Client: This site mixes charged side chains with small nonpolar patches, so a binder has to cover the patches while making up for the water it strips from the charges. The target is a bacterial stress-response A/B barrel domain-containing protein, and the binder is a nanobody.

Target sequence: MAAGFMLSCQNQPSQEEKTVEKVIEKKIIKGEKVLRHVVLFKFKDESSAEDVKKVEDAFLGLSSKIEQIQDLEWGINNSPEGLDQGFTHCFLVTFASEEDRAIYLPHPDHKAFVDVLGPHLDKVLVVDYWTAD

Starting nanobody: EVQLVESGGGLVQPGGSLTLSCAASGFTSTDLREAWYRQAPGKKRELVAGVGASGLTDYMDSVKGRFTISRDNAKNSVYLQMNSLRAEDTAVYYCAAFVLGYDGRVYDYWGQGTLVTVSS

Modelled complex:
């Protein structure tokens, strides 16, 4: 793993060198390739806040049940431009590989989450990508 | 197009058994859940039994222990085994499928219904 050791530099940097080191660290972190699985949900108008909370909790619970989930982040869509197309929720699942995603998708706990989601889902959009070079 | 066709309804005596079948055709996308609903005259439609993507089943309280939902993915079919039938089980039984389309939207499909009459 040749790229990792450049992070151990022991210099006393000037202000500009500190800025460059910070930028380099961000690029190295962003340069590690991971697989992002972005899931946007719109829920049915008739589904209550309690129904939606059950879906939120069930999704968040997956990270403790499915070891292939490297990271899980989520939030409520607050985009101001009116371009959200009705999507209110975004979940970002990070995998180390396509093989890990292939274990996740048919996983029994993922299917149990689908059971919680299904009655309340109006539409979904899924975007999967490898992080940039 | 998705089509659901129920069969197996009929007249049965109290304490008897029936098996309802729901054959599905035309699926081109992911199945989220299949379920049986029923509607008796003058009552609203109610969930009887469901089976989710995980294969986990759920039942209304009054049919637990008497009815069993099952799914045969190879035949694209869902079954409702009804045992120890009672007069209050008399209803039109509907098969439903809840399907995630390739456009990301959830669609519900319903059969035409099959009548179950429990009577002496």
């Amino acid at each position: 793993m040749a790229a990792g050791f450049m992070l151990s530099c022991q210099n006393q940097p000037s202000q500009e060198e500190k800025t460059v080191e910070k930028v380099i660290e961000k690029k190295i972190i962003k340069g590690e390739k991971v697989l992002r699985h972005v899931v946007l949900f719109k829920f049915k108008d008739e589904s209550s806040a309690e129904d939606v909370k059950k879906v939120e909790d069930a999704f968040l619970g997956l990270s403790s049940k499915i070891e292939q989930i490297q990271d899980l982040e989520w939030g409520i869509n607050n985009s101001p431009e009116g371009l959200d197309q009705g999507f209110t929720h975004c979940f970002l699942v990070t995998f180390a590989s396509e093989e890990d995603r292939a274990i996740y998708l048919p996983h029994p706990d993922h299917k149990a989450f689908v059971d919680v989601l299904g009655p309340h889902l109006d539409k979904v959009l899924v975007v999967d990508y490898w992080t940039a070079d | 197009e998705v089509q659901l066709v129920e069969s197996g309804g009929g007249l049965v005596q109290p304490g008897g058994s029936l098996t309802l079948s729901c054959a599905a055709s035309g699926f081109t996308s992911t199945d989220l859940r299949e379920a049986w609903y029923r509607q008796a005259p003058g009552k609203k439609r109610e969930l009887v039994a469901g089976v989710g993507a995980s294969g986990l089943t759920d039942y209304m309280d009054s049919v637990k222990g008497r009815f069993t939902i099952s799914r045969d993915n190879a035949k694209n079919s869902v079954y409702l085994q009804m045992n120890s039938l009672r007069a209050e089980d008399t209803a039109v039984y509907y098969c439903a499928a809840f399907v995630l389309g390739y456009d990301g939207r959830v669609y519900d499909y319903w059969g035409q219904g099959t009548l179950v009459t429990v009577s002496s």

Consultant: The structures and outcomes here are computed predictions, plausible but not confirmed by measurement. Numbering runs sequentially along each chain, without an antibody scheme. At the start, the binder's CDR2 loop meets a target helix around D115, while CDR3 lies along the target strand from D122 to V124. Each candidate is compared with the parent, meaning the best design so far.

Client: How is the thermodynamic favourability of binding affected by G104D, in CDR3?

Consultant: It is predicted to drop sharply. The parent's G104 makes a backbone-to-backbone hydrogen bond with target V124, whereas the aspartate candidate has no reliable placement. Glycine fits tight spaces and adopts backbone angles that other residues resist, and the pairing may need either property.

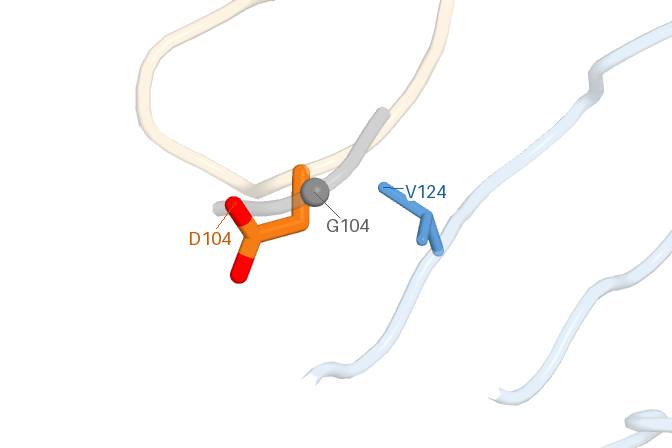
G104D beside target V124, with the old side chain in gray, the new one in orange and target residues in blue. These views use one predicted model apiece and draw its polar contacts as dashes; the text goes by what most predictions agree on, which may be fewer bonds.

Client: Does G104F favour binding or disfavour it?

Consultant: It strongly disfavours it in the prediction. No dependable pose remains to support the bond to target V124. Phenylalanine could in principle pack against valine, but there is probably no room for its ring.

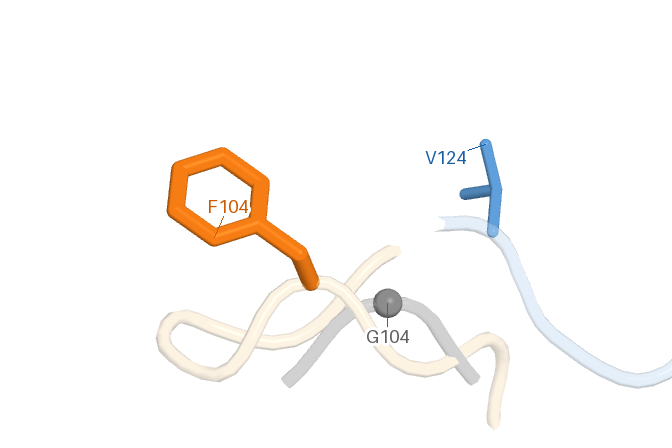
G104F, shown with target V124.

Client: Is complex formation with the target favoured or disfavoured by G104P?

Consultant: Heavily disfavoured, as modelled. The pairing with target V124 gives way to an uncertain arrangement. Proline restricts the backbone and has no amide hydrogen to donate, both likely drawbacks beside a strand.

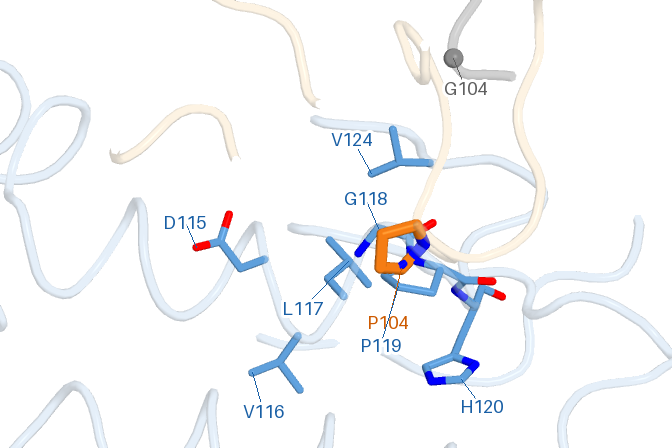
G104P laid onto the parent's pose, with target D115 through H120 and V124.

Client: Suppose G104Q were present. Would this nanobody become a poorer binder?

Consultant: Yes, it is expected to be far poorer, with no trustworthy position against target V124. Glutamine is neutral and flexible, so charge and rigidity alone cannot explain these losses. Simply having a side chain here seems to be the trouble.

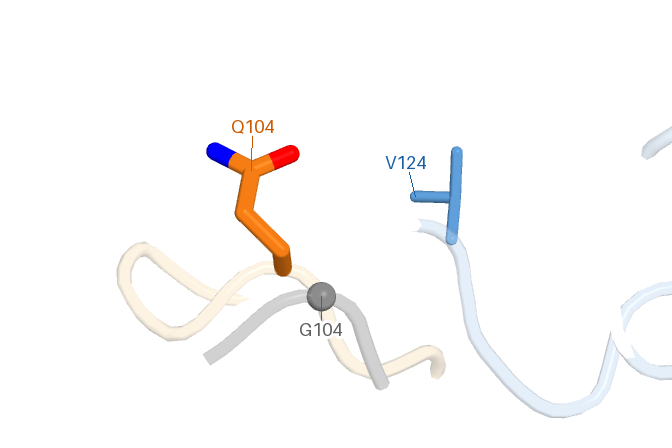
G104Q next to target V124.

Client: What does S54P, in CDR2, do to the favourability of binding?

Consultant: The computed favourability falls steeply. The parent's S54 rests against target K111 and hydrogen-bonds to D115, while the proline candidate cannot be placed with confidence. Losing the donor groups that suit a carboxylate is a likely cause.

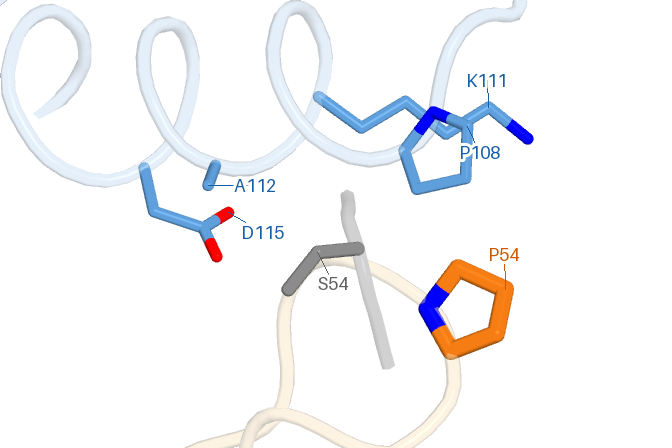
S54P laid onto the parent's pose, with target P108, K111, A112 and D115.

Client: Does V106L, in CDR3, work for binding or against it?

Consultant: Strongly against, the prediction says. Binder V106 sits against target L121 and pairs its backbone with that of D122; with leucine, the pose is in doubt. Both residues are hydrophobic, so shape probably matters: valine is shorter, and its branching near the backbone suits an extended chain.

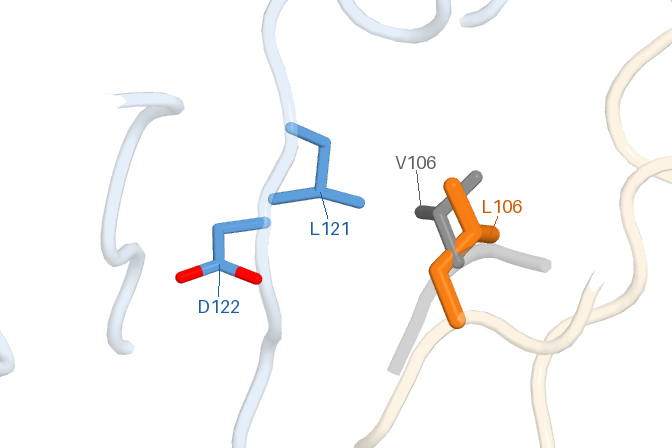
V106L with target L121 and D122.

Client: Is complex formation favoured or disfavoured by L32D, in CDR1?

Consultant: Disfavoured in the model, though less severely than by the previous changes. Binder L32 only grazes target V114, D115 and G118. Aspartate keeps no consistent contact, and the binder shifts. It may be repelled by target D115, besides offering less nonpolar surface.

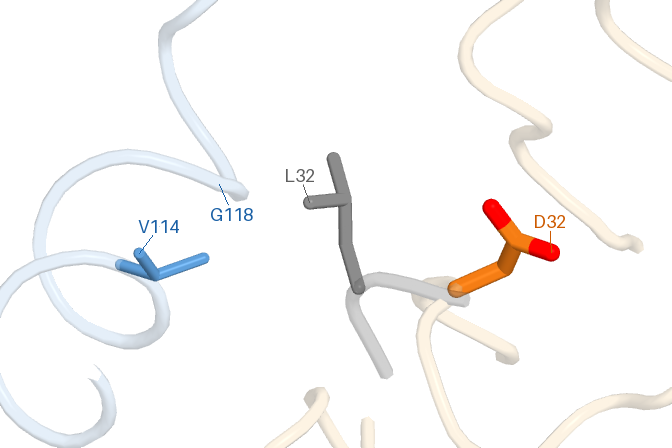
L32D with target V114 and G118.

Client: With G52S in CDR2, would the nanobody be a poorer binder?

Consultant: Yes, a much poorer one by prediction. Binder G52 just brushes target D115, yet serine leaves no convincing pose. So light a contact doesn't explain the loss; perhaps the loop needs glycine to hold its shape. The starting design is still the parent.

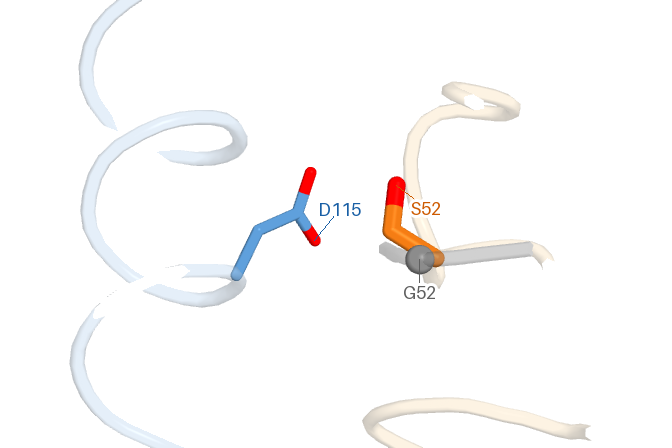
G52S laid onto the parent's pose, with target D115.

Client: How does the favourability of binding respond to R105Q, in CDR3?

Consultant: It is predicted to go up, and this candidate becomes the parent. Binder R105 forms a salt bridge with target D122, but also lies against the positively charged K123. Glutamine keeps the packing on K123 without the repulsion, which apparently outweighs the lost bridge.

Other contacts adjust too. Binder R33, L56 and V106 gain packing on target P119, D115 and D122, respectively, while binder A53 and S54 lose theirs on target V114 and K111.

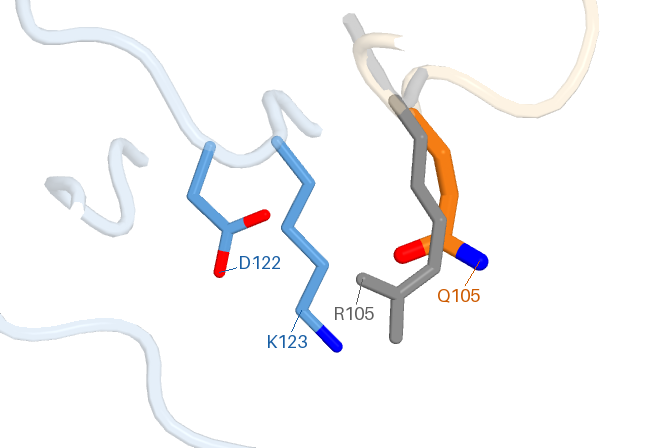
R105Q with target D122 and K123.

Client: Does L56Q, in CDR2, favour binding or disfavour it?

Consultant: It is computed to disfavour it greatly. In the new parent, L56 lies against target D115; with glutamine, the binder's position is uncertain. A polar group might seem a natural neighbour for aspartate, but leucine's nonpolar shape appears to fit better.

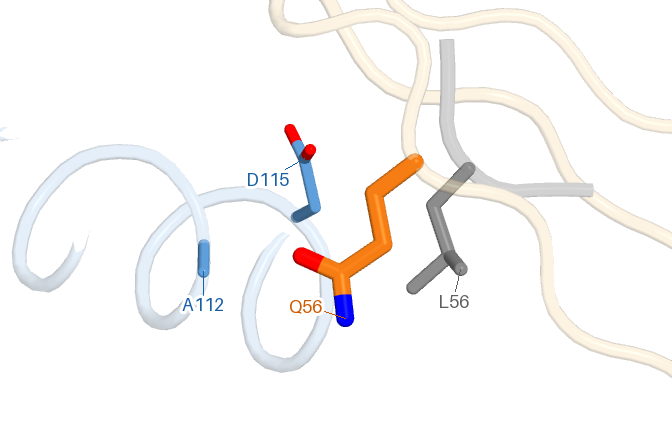
L56Q with target A112 and D115.

Client: Is complex formation favoured or disfavoured by G104E on this parent?

Consultant: Strongly disfavoured, by prediction. The parent's glycine still bonds to the backbone of target V124, and glutamate yields no credible pose. Its longer reach than aspartate's is no help, consistent with a need for glycine itself.

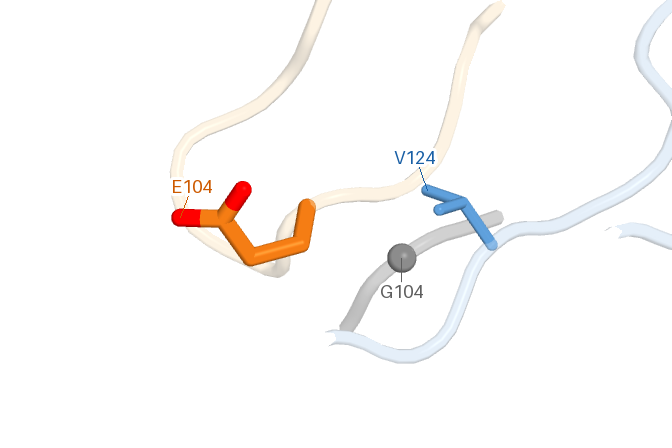
G104E beside target V124.

Client: Suppose L56K were present. Would binding be poorer?

Consultant: Yes, far poorer as modelled. Leucine's packing on target D115 dwindles to a glancing contact with lysine, and the binder moves. No salt bridge appears despite the opposite charges. Together with the glutamine result, this suggests that the position depends on nonpolar packing.

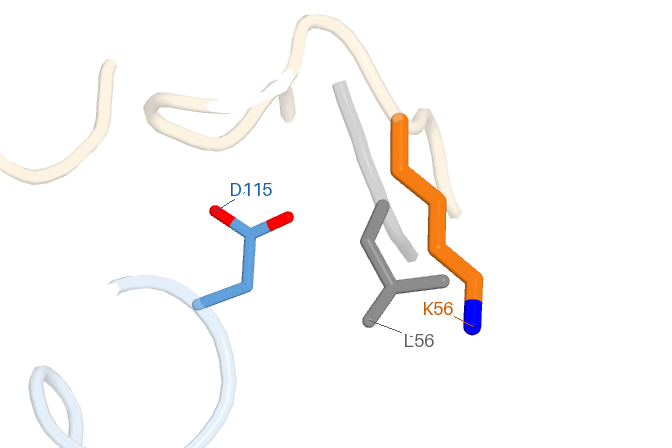
L56K beside target D115.

Client: How is the favourability of binding affected by G104Y?

Consultant: It goes far down in the prediction. Where glycine pairs with target V124, tyrosine gives no reliable arrangement. As with phenylalanine, the ring probably crowds backbones that need to lie close together.

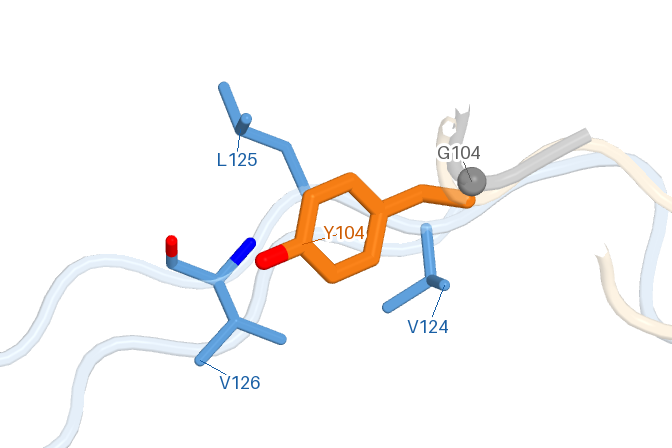
G104Y laid onto the parent's pose, with target V124, L125 and V126.

Client: Does S54K favour binding or disfavour it?

Consultant: It is expected to disfavour it severely. The parent's S54 hydrogen-bonds to target D115 through both backbone and side chain, while the lysine candidate has no settled pose. Like proline, lysine removes the small hydroxyl that seems to matter here, and it may also repel target K111.

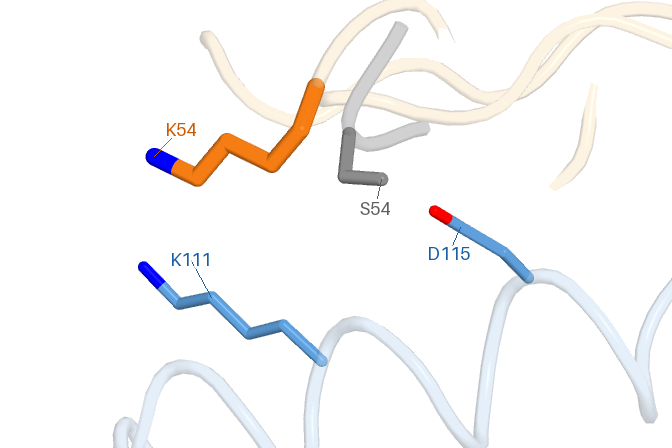
S54K with target K111 and D115.

Client: Is complex formation favoured or disfavoured by A53K, in CDR2?

Consultant: Favoured, according to the model, so it joins R105Q in the parent. Lysine keeps alanine's backbone hydrogen bond to target D115, and binder S54 regains its packing on target K111. A positive charge near D115 might help, but no salt bridge is seen, and the lysine's own contacts don't explain the gain.

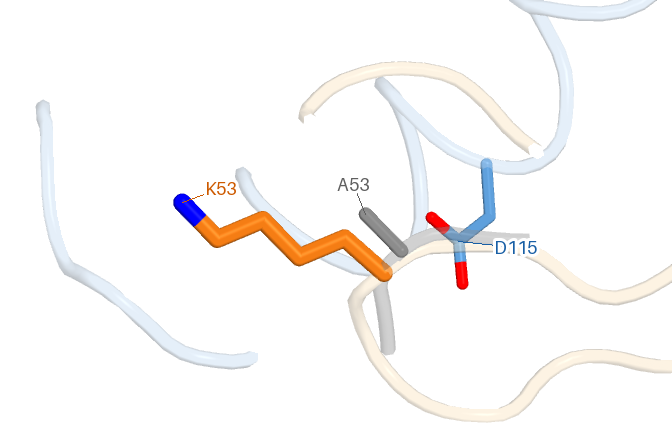
A53K beside target D115.

Client: Suppose R33W were present in CDR1. Would the nanobody become a poorer binder?

Consultant: No, it is predicted to be a better one, and the change is kept. Binder R33 rests on target P119, whereas tryptophan covers both G118 and P119. A broad, flat ring plausibly suits the surface that glycine and proline present. Meanwhile, binder F98 gains packing on target K44 and P119, and binder Q105 trades its packing on target K123 for a hydrogen bond to the backbone of D122.

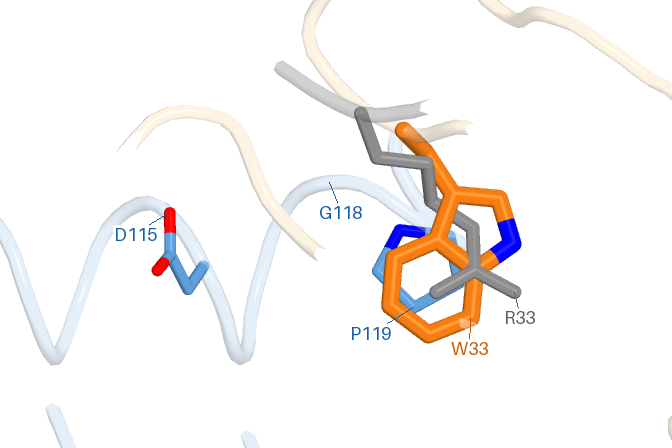
R33W with target D115, G118 and P119.

Client: Which candidate ranks highest overall?

Consultant: The one carrying R33W, A53K and R105Q. Its predicted binding is far better than the starting design's, and its interface is modelled with confidence.

Its sequence: EVQLVESGGGLVQPGGSLTLSCAASGFTSTDLWEAWYRQAPGKKRELVAGVGKSGLTDYMDSVKGRFTISRDNAKNSVYLQMNSLRAEDTAVYYCAAFVLGYDGQVYDYWGQGTLVTVSS

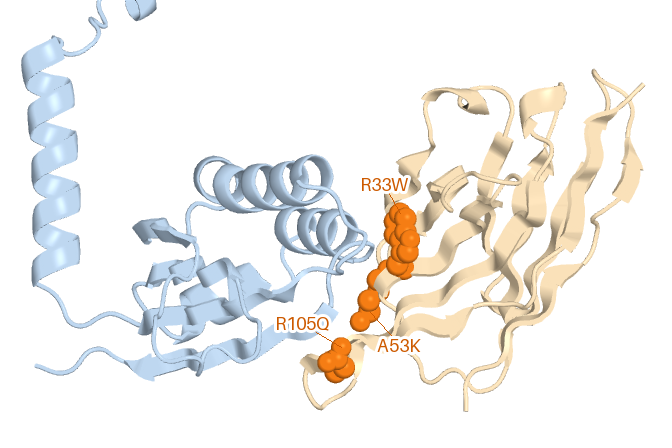
The whole final complex, with the target in pale blue, the binder in pale orange and the side chains that differ from the start as orange spheres.

Client: So what does this target want from a binder?

Consultant: The predictions favour two hydrogen-bonded anchors with packing between them. One is target D115, held by the binder's backbone from K53 to L56 and by the S54 hydroxyl. That loop does best with glycine at 52, lysine at 53, serine at 54 and leucine at 56. The other is the target strand, where binder G104 and V106 pair with V124 and D122, and binder L100 rests on V124. Here the preferences are glycine at 104, neutral glutamine at 105 and compact valine at 106.

Between the anchors, the binder's nonpolar L32 and aromatic W33 and F98 cover target G118 and P119. Binder D108 forms a salt bridge with target K44, though it also sits near the like-charged E46.

The predictions argue against side chains at binder position 104, serine at 52, proline or lysine at 54, leucine at 106, and polar or charged replacements for the leucines at 32 and 56. They also favour weighing a charge against all its neighbours, since an opposite charge nearby does not ensure a good fit.